The target is a winged helix-turn-helix transcriptional regulator of the MarR family, from Comamonadaceae.

Target sequence: MAPIDITLILEQAQRRLSRELDRVLSEVGAPAEQWRVLDKLSDESGRPIGELAQQLSMNPPTMTKLIDRMVAAGLVQRIVDDEDSRRVLVFITDAGLVLFGKLSQKATEFHEGLAESLNAREALQLSKLLGHLTNRLN

Starting design, a 65-residue minibinder: STHLVRLQRMAGQLREPLERVAGTPEAEEFLRFYEAHKDRSELPDAEYERLLDIVARLIKAINAA

In silico complex, binder last:
């Protein structure tokens, strides 16, 4: 009897879930990576691009290109500090807040749909087993 | 009202993106909504919900451009 390849199963599940989540969010108006940036800015505070890159585990050039796309879409604004022209803060716009609300609602619906595919008992068991696994890998 | 303040700010923040997608149905829908409501004393909740949908469609079109 061959052992269960948990690593492969989890990798396949993660890739399929990420792809489907990105599909449903893009139908609303933006891919998941933009949603994650909007989430970090949703308290309406300004954040440096370097902080956003660190928080989302992206390299700074990639984050800069993502922010460029989001500025062009009217979702965020770049503000150059008057006292230090090398300091750039990113702020969510009102349009960005509107889209964030719609994206977050859709993400909630997506995850509730997954829970319905599993009964409540199975979903709870899966969550507990994944938590137990990650704790053992500490 | 709070809803009207947000509409006015969105119109300003979206000015440049709207120019880039000028003539699209999504841009025209937002501009019609803006012109119909900008001078009113309030924007009722039902109309604000329409605005949210209009803005989401507009952003989708801008992102696809």
């Amino acid at each position: 009897m061959a052992p269960i390849d948990i690593t492969l199963i989890l990798e396949q599940a993660q890739r399929r879930l990420s792809r489907e989540l990105d599909r449903v969010l893009s139908e609303v108006g933006a891919p998941a990576e933009q949603w994650r940036v909007l989430d970090k800015l949703s308290d309406e505070s300004g954040r440096p691009i370097g902080e956003l890159a660190q928080q989302l585990s992206m390299n700074p050039p990639t984050m800069t290109k993502l922010i460029d796309r989001m500025v062009a879409a009217g979702l965020v604004q770049r503000i150059v500090d008057d006292e230090d022209s090398r300091r750039v803060l990113v702020f969510i716009t009102d349009a960005g807040l509107v889209l964030f609300g719609k994206l977050s609602q859709k993400a909630t619906e997506f995850h509730e749909g997954l829970a319905e595919s599993l009964n409540a008992r199975e979903a709870l068991q899966l969550s507990k087993l994944l938590g137990h696994l990650t704790n053992r890998l500490n | 009202s709070t809803h009207l303040v947000r509409l006015q700010r969105m119109a300003g923040q979206l000015r440049e993106p709207l120019e880039r997608v000028a003539g699209t149905p999504e841009a025209e829908e937002f501009l019609r909504f803006y012109e119909a409501h900008k001078d009113r004393s309030e924007l009722p909740d039902a109309e604000y919900e329409r605005l949210l949908d209009i803005v989401a469609r507009l952003i989708k079109a801008i992102n696809a451009a």

The site is mostly helical. It combines small or nonpolar target residues (A72 to L75, A95, V98, L99) with charged and polar ones (E27, Q34, D94, K102). Every structure and binding effect here is computed, not measured. Each trial makes replacements in the template, the best binder design so far.

Problem. Does R9->K/L14->D/P17->E improve or worsen predicted binding?

Solution. It worsens it greatly. In the template, loop residue R9 forms a salt bridge with target D94, while L14 and P17 in helix 1 rest on target A95 and A73. The variant has no reliable pose. Carboxylates are costly to bury against alanines, a plausible cause, though the replacements are not tested separately.

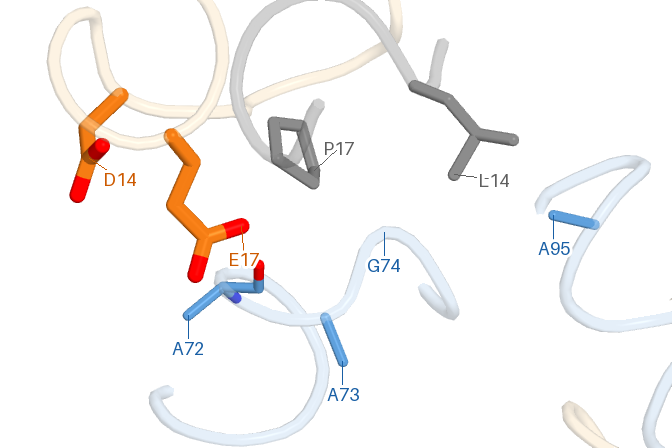
P17->E and L14->D overlaid on the template's pose near target A73 and A95, with old side chains gray, new ones orange and target residues blue. The close-ups each come from a single predicted structure, whose polar contacts are dashed; the text counts only contacts that most of the models share.

Problem. With R9->Q/D53->S/I59->M, is modelled binding tightened or loosened?

Solution. Much loosened, by the look of it. The variant gives up the charges that pair R9 with target D94, and D53 in helix 3 with target K102. It also swaps the branched I59, seated on target L75, A95 and L99, for a flexible chain. Any of these could contribute, and the model finds no convincing placement.

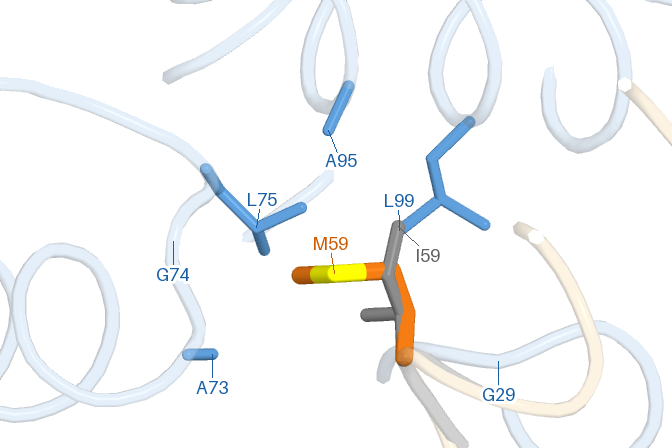
I59->M overlaid on the template's pose, with target L75, A95 and L99.

Problem. Is the M10->R/Q13->Y variant a weaker or stronger predicted partner?

Solution. Far weaker, it appears. In helix 1, M10 covers target D94, A95 and V98, and Q13 lies against target T93 and hydrogen-bonds to the D94 backbone. The variant's pose is uncertain. Charge on a partly nonpolar patch, or a ring replacing a slender amide, may be responsible.

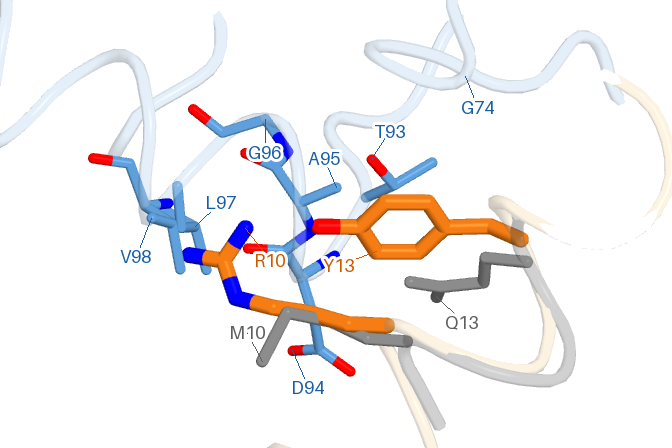
Q13->Y and M10->R overlaid on the template's pose, with target T93, D94, A95 and V98.

Problem. Is the Q13->E variant expected to bind less or more avidly than the template?

Solution. Much more avidly. Glutamate keeps glutamine's contacts with target T93 and D94 and adds a hydrogen bond to the target A95 backbone. A carboxylate accepts hydrogen bonds well, which may help, but it also sits near the like charge of D94, so the contacts explain the size of the gain poorly. This variant becomes the template.

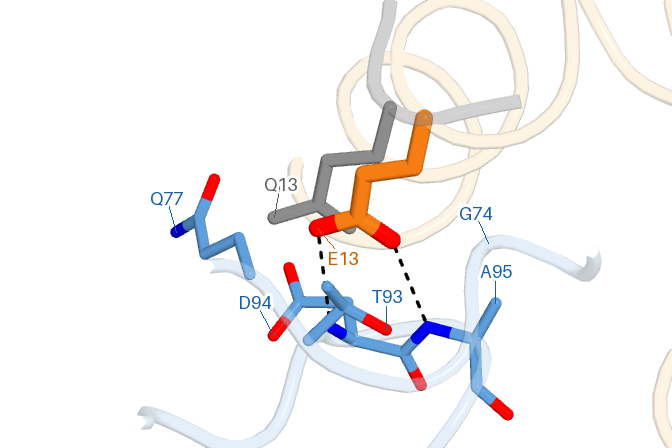
Q13->E beside target T93, D94 and A95.

Problem. Is there any predicted binding penalty from P17->F?

Solution. Yes, a large one. Proline sits on target A73, whereas phenylalanine lies against target A72 and G74, and binder R20 stops packing against A72. The ring seems too bulky for proline's place.

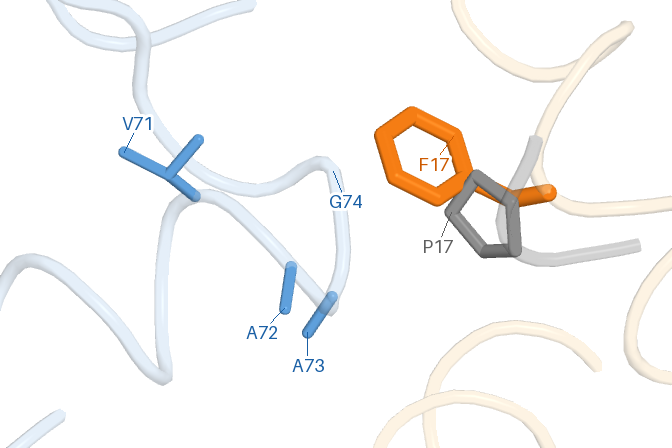
P17->F with target A72, A73 and G74.

Problem. Does R6->F/I59->V/I62->R improve or worsen computed binding?

Solution. It worsens it sharply. In the loop, F6 adds target V98 to arginine's contact with D94. In helix 3, R62 stays on target A73 and bonds to the A72 backbone, while the shorter V59 keeps target L75 but loses L99. Binder V55 and A56 gain contacts, but M10 leaves target D94 and A95, and P17 leaves A73. The lost packing probably outweighs the additions.

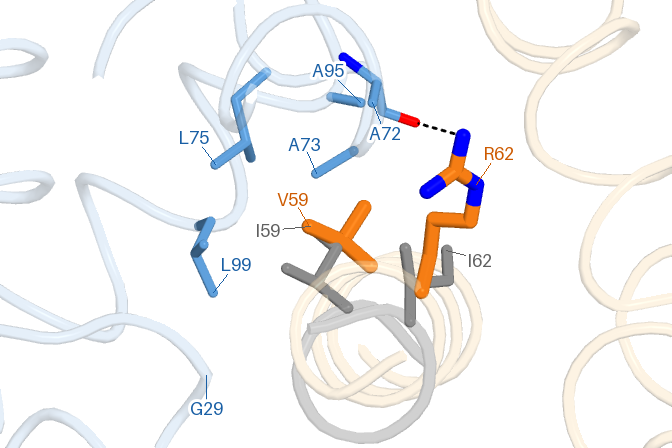
I59->V and I62->R with target A72, A73, L75 and L99.

Problem. With V5->I/D39->E/K60->E, is predicted binding tightened or loosened?

Solution. Seemingly neither. Loop positions 5 and 39 have no lasting contact with the target before or after. In helix 3, E60 keeps target G29 but loses lysine's packing and backbone hydrogen bond at target E27, while binder A56 picks up target K102. The E27 contacts appear dispensable or compensated. The template stays.

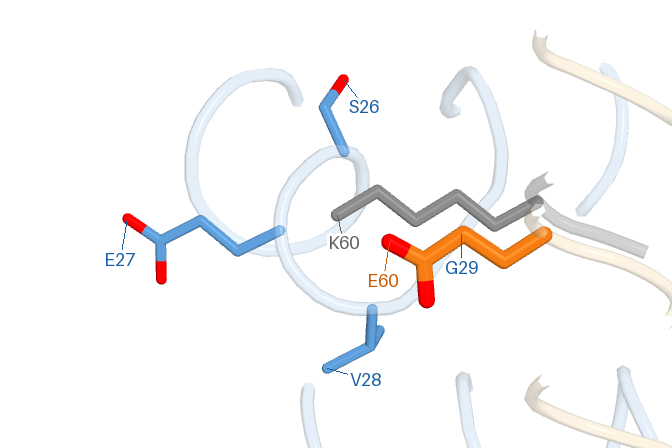
K60->E with target E27 and G29.

Problem. Is the L14->A/P17->W variant modelled as a weaker or stronger partner?

Solution. Much weaker, and its pose is unresolved. Alanine removes most of the side chain that covers target A95, and tryptophan puts even more bulk than phenylalanine opposite target A73. A gap beside an obstruction could keep helix 1 from seating.

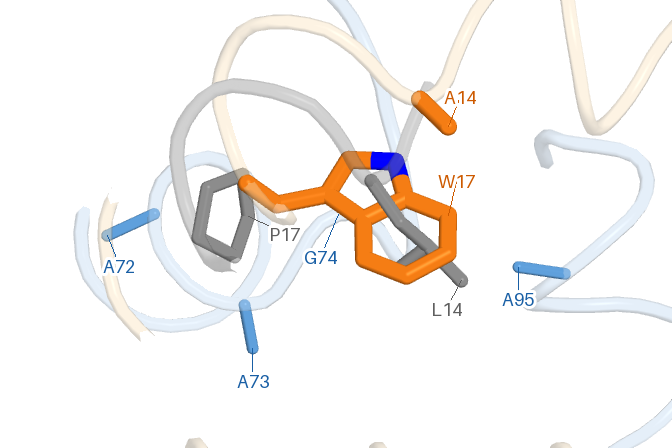
P17->W and L14->A with target A73 and A95.

Problem. Is the R6->N/Y48->W/K60->S variant predicted to bind less or more avidly?

Solution. Far less avidly. N6 only grazes target D94, where arginine packs, and W48 in helix 3 loses tyrosine's faint contact with target V98. S60 keeps target G29 and loses E27. Because E60 loses the same contacts without evident cost, suspicion falls on positions 6 and 48, though neither is isolated.

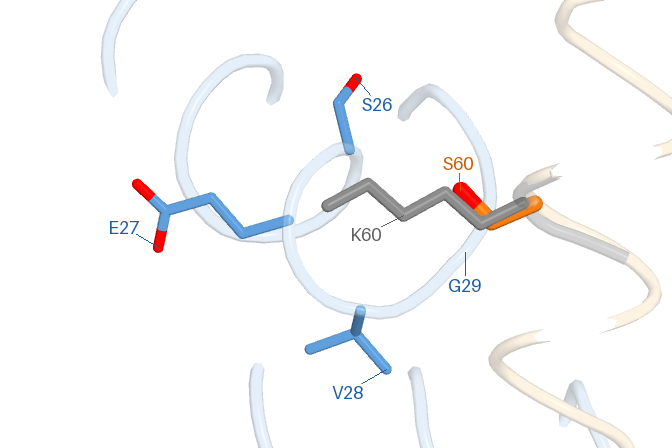
K60->S with target E27 and G29.

Problem. Any computed binding penalty from D53->M?

Solution. Yes, a clear one. Aspartate forms a salt bridge with target K102, which neutral methionine merely brushes. This lone replacement suggests that the charge pair is worth keeping.

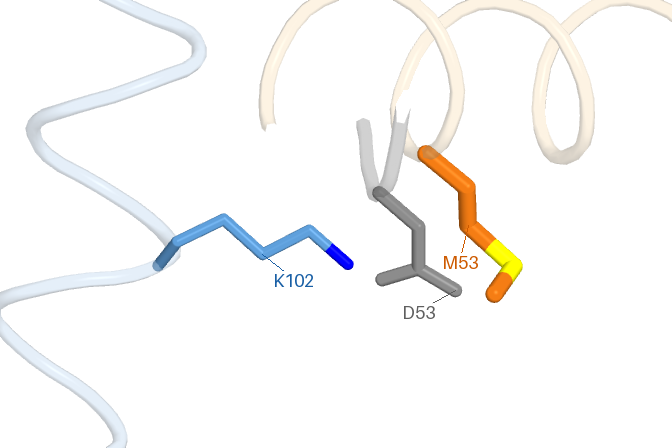
D53->M with target K102.

Problem. Does L14->P improve or worsen modelled binding?

Solution. It worsens it severely, leaving no trustworthy pose. Proline lacks the reach that puts leucine on target A95, and without a backbone NH it may also distort helix 1. Either effect could unseat the binder.

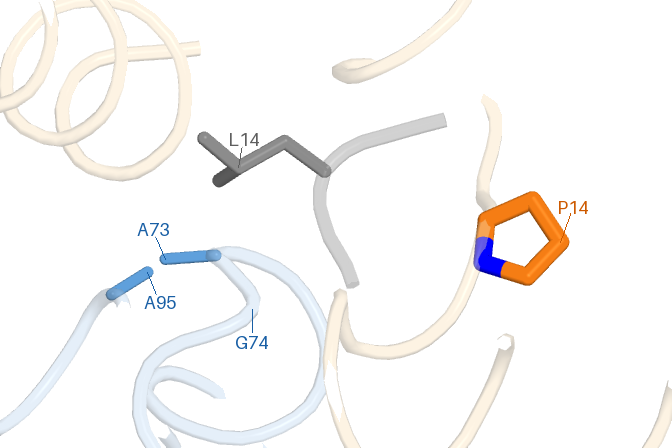
L14->P overlaid on the template's pose, with target A73, G74 and A95.

Problem. With E29->A/N63->Q, is binding expected to tighten or loosen?

Solution. To tighten, by the look of it. Binder position 29, in helix 2, has no steady contact either way. In helix 3, Q63 keeps asparagine's hydrogen bonds to target Q34 and the target G29 backbone, and the longer side chain also packs against target A73. That may explain the gain, although alanine could help by stabilizing its helix. Both replacements enter the template.

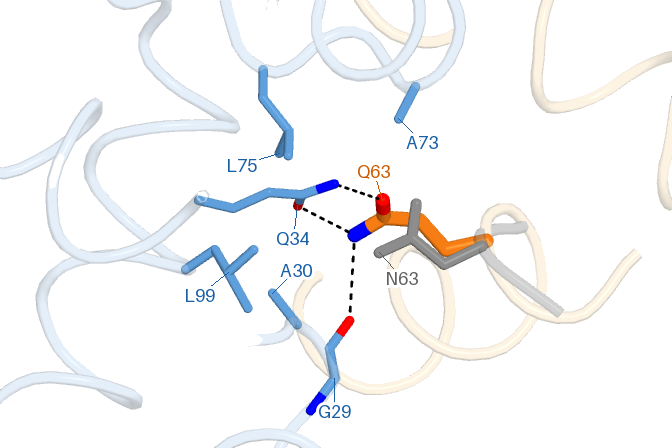
N63->Q with target G29, Q34 and A73.

Problem. Is the P17->L/R20->V variant a weaker or stronger partner in the model?

Solution. Far weaker, it appears. L17 still meets target A73, but valine cannot make the side-chain hydrogen bond that suits R20, in helix 1, to the target A72 backbone. Binder I62 also leaves A73. New contacts from R6 to target D94 and V55 to target A95 apparently fail to compensate.

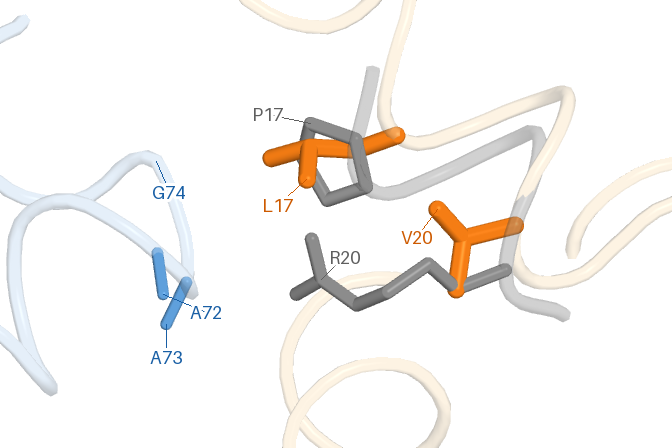
P17->L and R20->V with target A72, A73 and G74.

Problem. Is the Q8->R/A11->P/R57->G variant predicted to bind less or more avidly?

Solution. More avidly. None of the original residues touches the target steadily, and of the new ones only G57, in helix 3, even skims it, at target V28. Elsewhere, R6 gains salt bridges with target E44 and D94, while R9 loses its bridge to D94 and I59 leaves target A95. R8 in the loop and P11 early in helix 1 may reposition R6, but the cause remains uncertain. All three are carried forward.

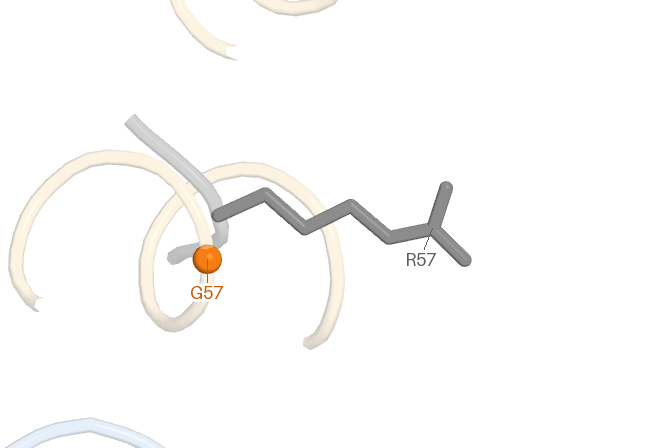
R57->G, with no target residue near enough to be drawn.

Problem. Any predicted binding penalty from L51->F/I59->M?

Solution. Yes, a heavy one. In helix 3, F51 still meets target V98 and M59 still meets target L75 and L99, but binder M10 loses V98. The ring might crowd it out, or methionine might fit less snugly than isoleucine. The contacts say little about why the loss is so large.

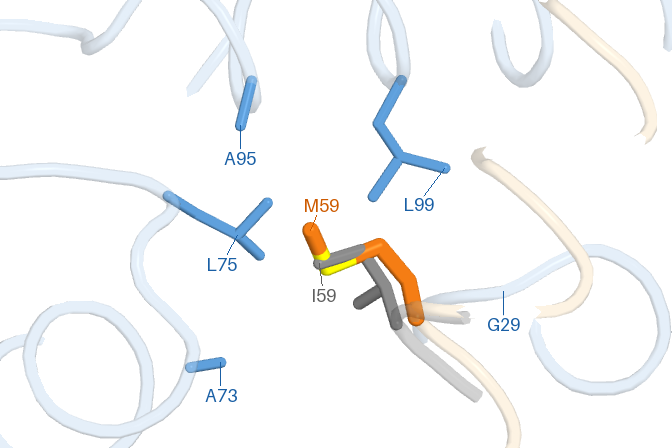
I59->M with target L75, A95 and L99.

Problem. Does E13->Q improve or worsen predicted binding?

Solution. Neither; it looks neutral. Glutamine loses the bond to the target A95 backbone, but sheds the like charge and gains a further hydrogen bond to target D94, while binder R9 regains its salt bridge there. These effects may cancel, so glutamate's earlier advantage seems to depend on its surroundings. The template keeps E13.

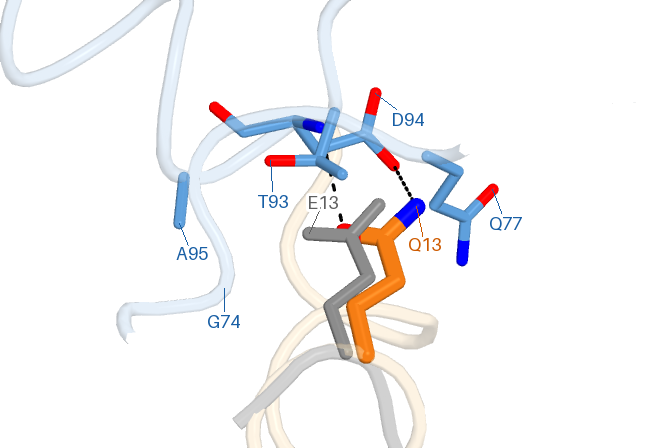
E13->Q beside target T93, D94 and A95.

The best design overall carries Q8->R/A11->P/Q13->E/E29->A/R57->G/N63->Q. It is predicted to bind far better than the start, with a confidently modelled interface.

Final sequence: STHLVRLRRMPGELREPLERVAGTPEAEAFLRFYEAHKDRSELPDAEYERLLDIVAGLIKAIQAA

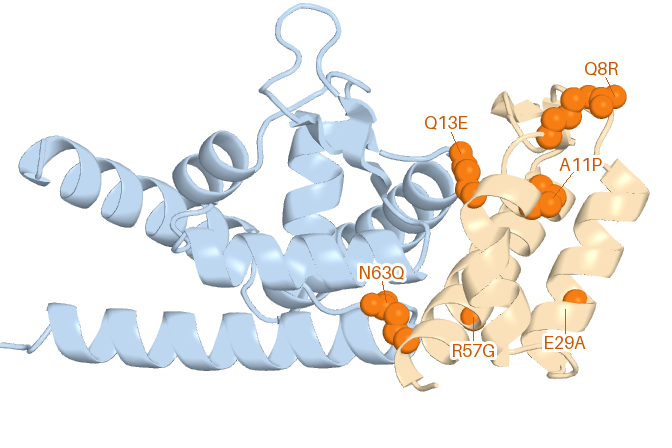
The final complex, with the target pale blue, the binder pale orange and side chains that differ from the start as orange spheres.

The predictions favor closely fitted nonpolar side chains from two helices: binder M10 and L14 over target A95, compact P17 and I62 at target A73, L51, L52 and V55 on target V98, and branched I59 on target L75 and L99. Around these, they favor an acid at 53 for target K102, arginine at 6 for target E44 and D94, and arginine at 20 for the target A72 backbone. Glutamate, or glutamine in the final setting, suits position 13 at the target D94 backbone, and glutamine suits 63 beside target Q34. Position 60 appears more tolerant.

The clearest things to avoid, each tested alone, are an aromatic ring at 17, proline at 14 and trading the acid at 53 for a nonpolar residue. Combined replacements also caution against charge at 10, 14, 17 or 62, and against reshaping the side chains at 51 and 59.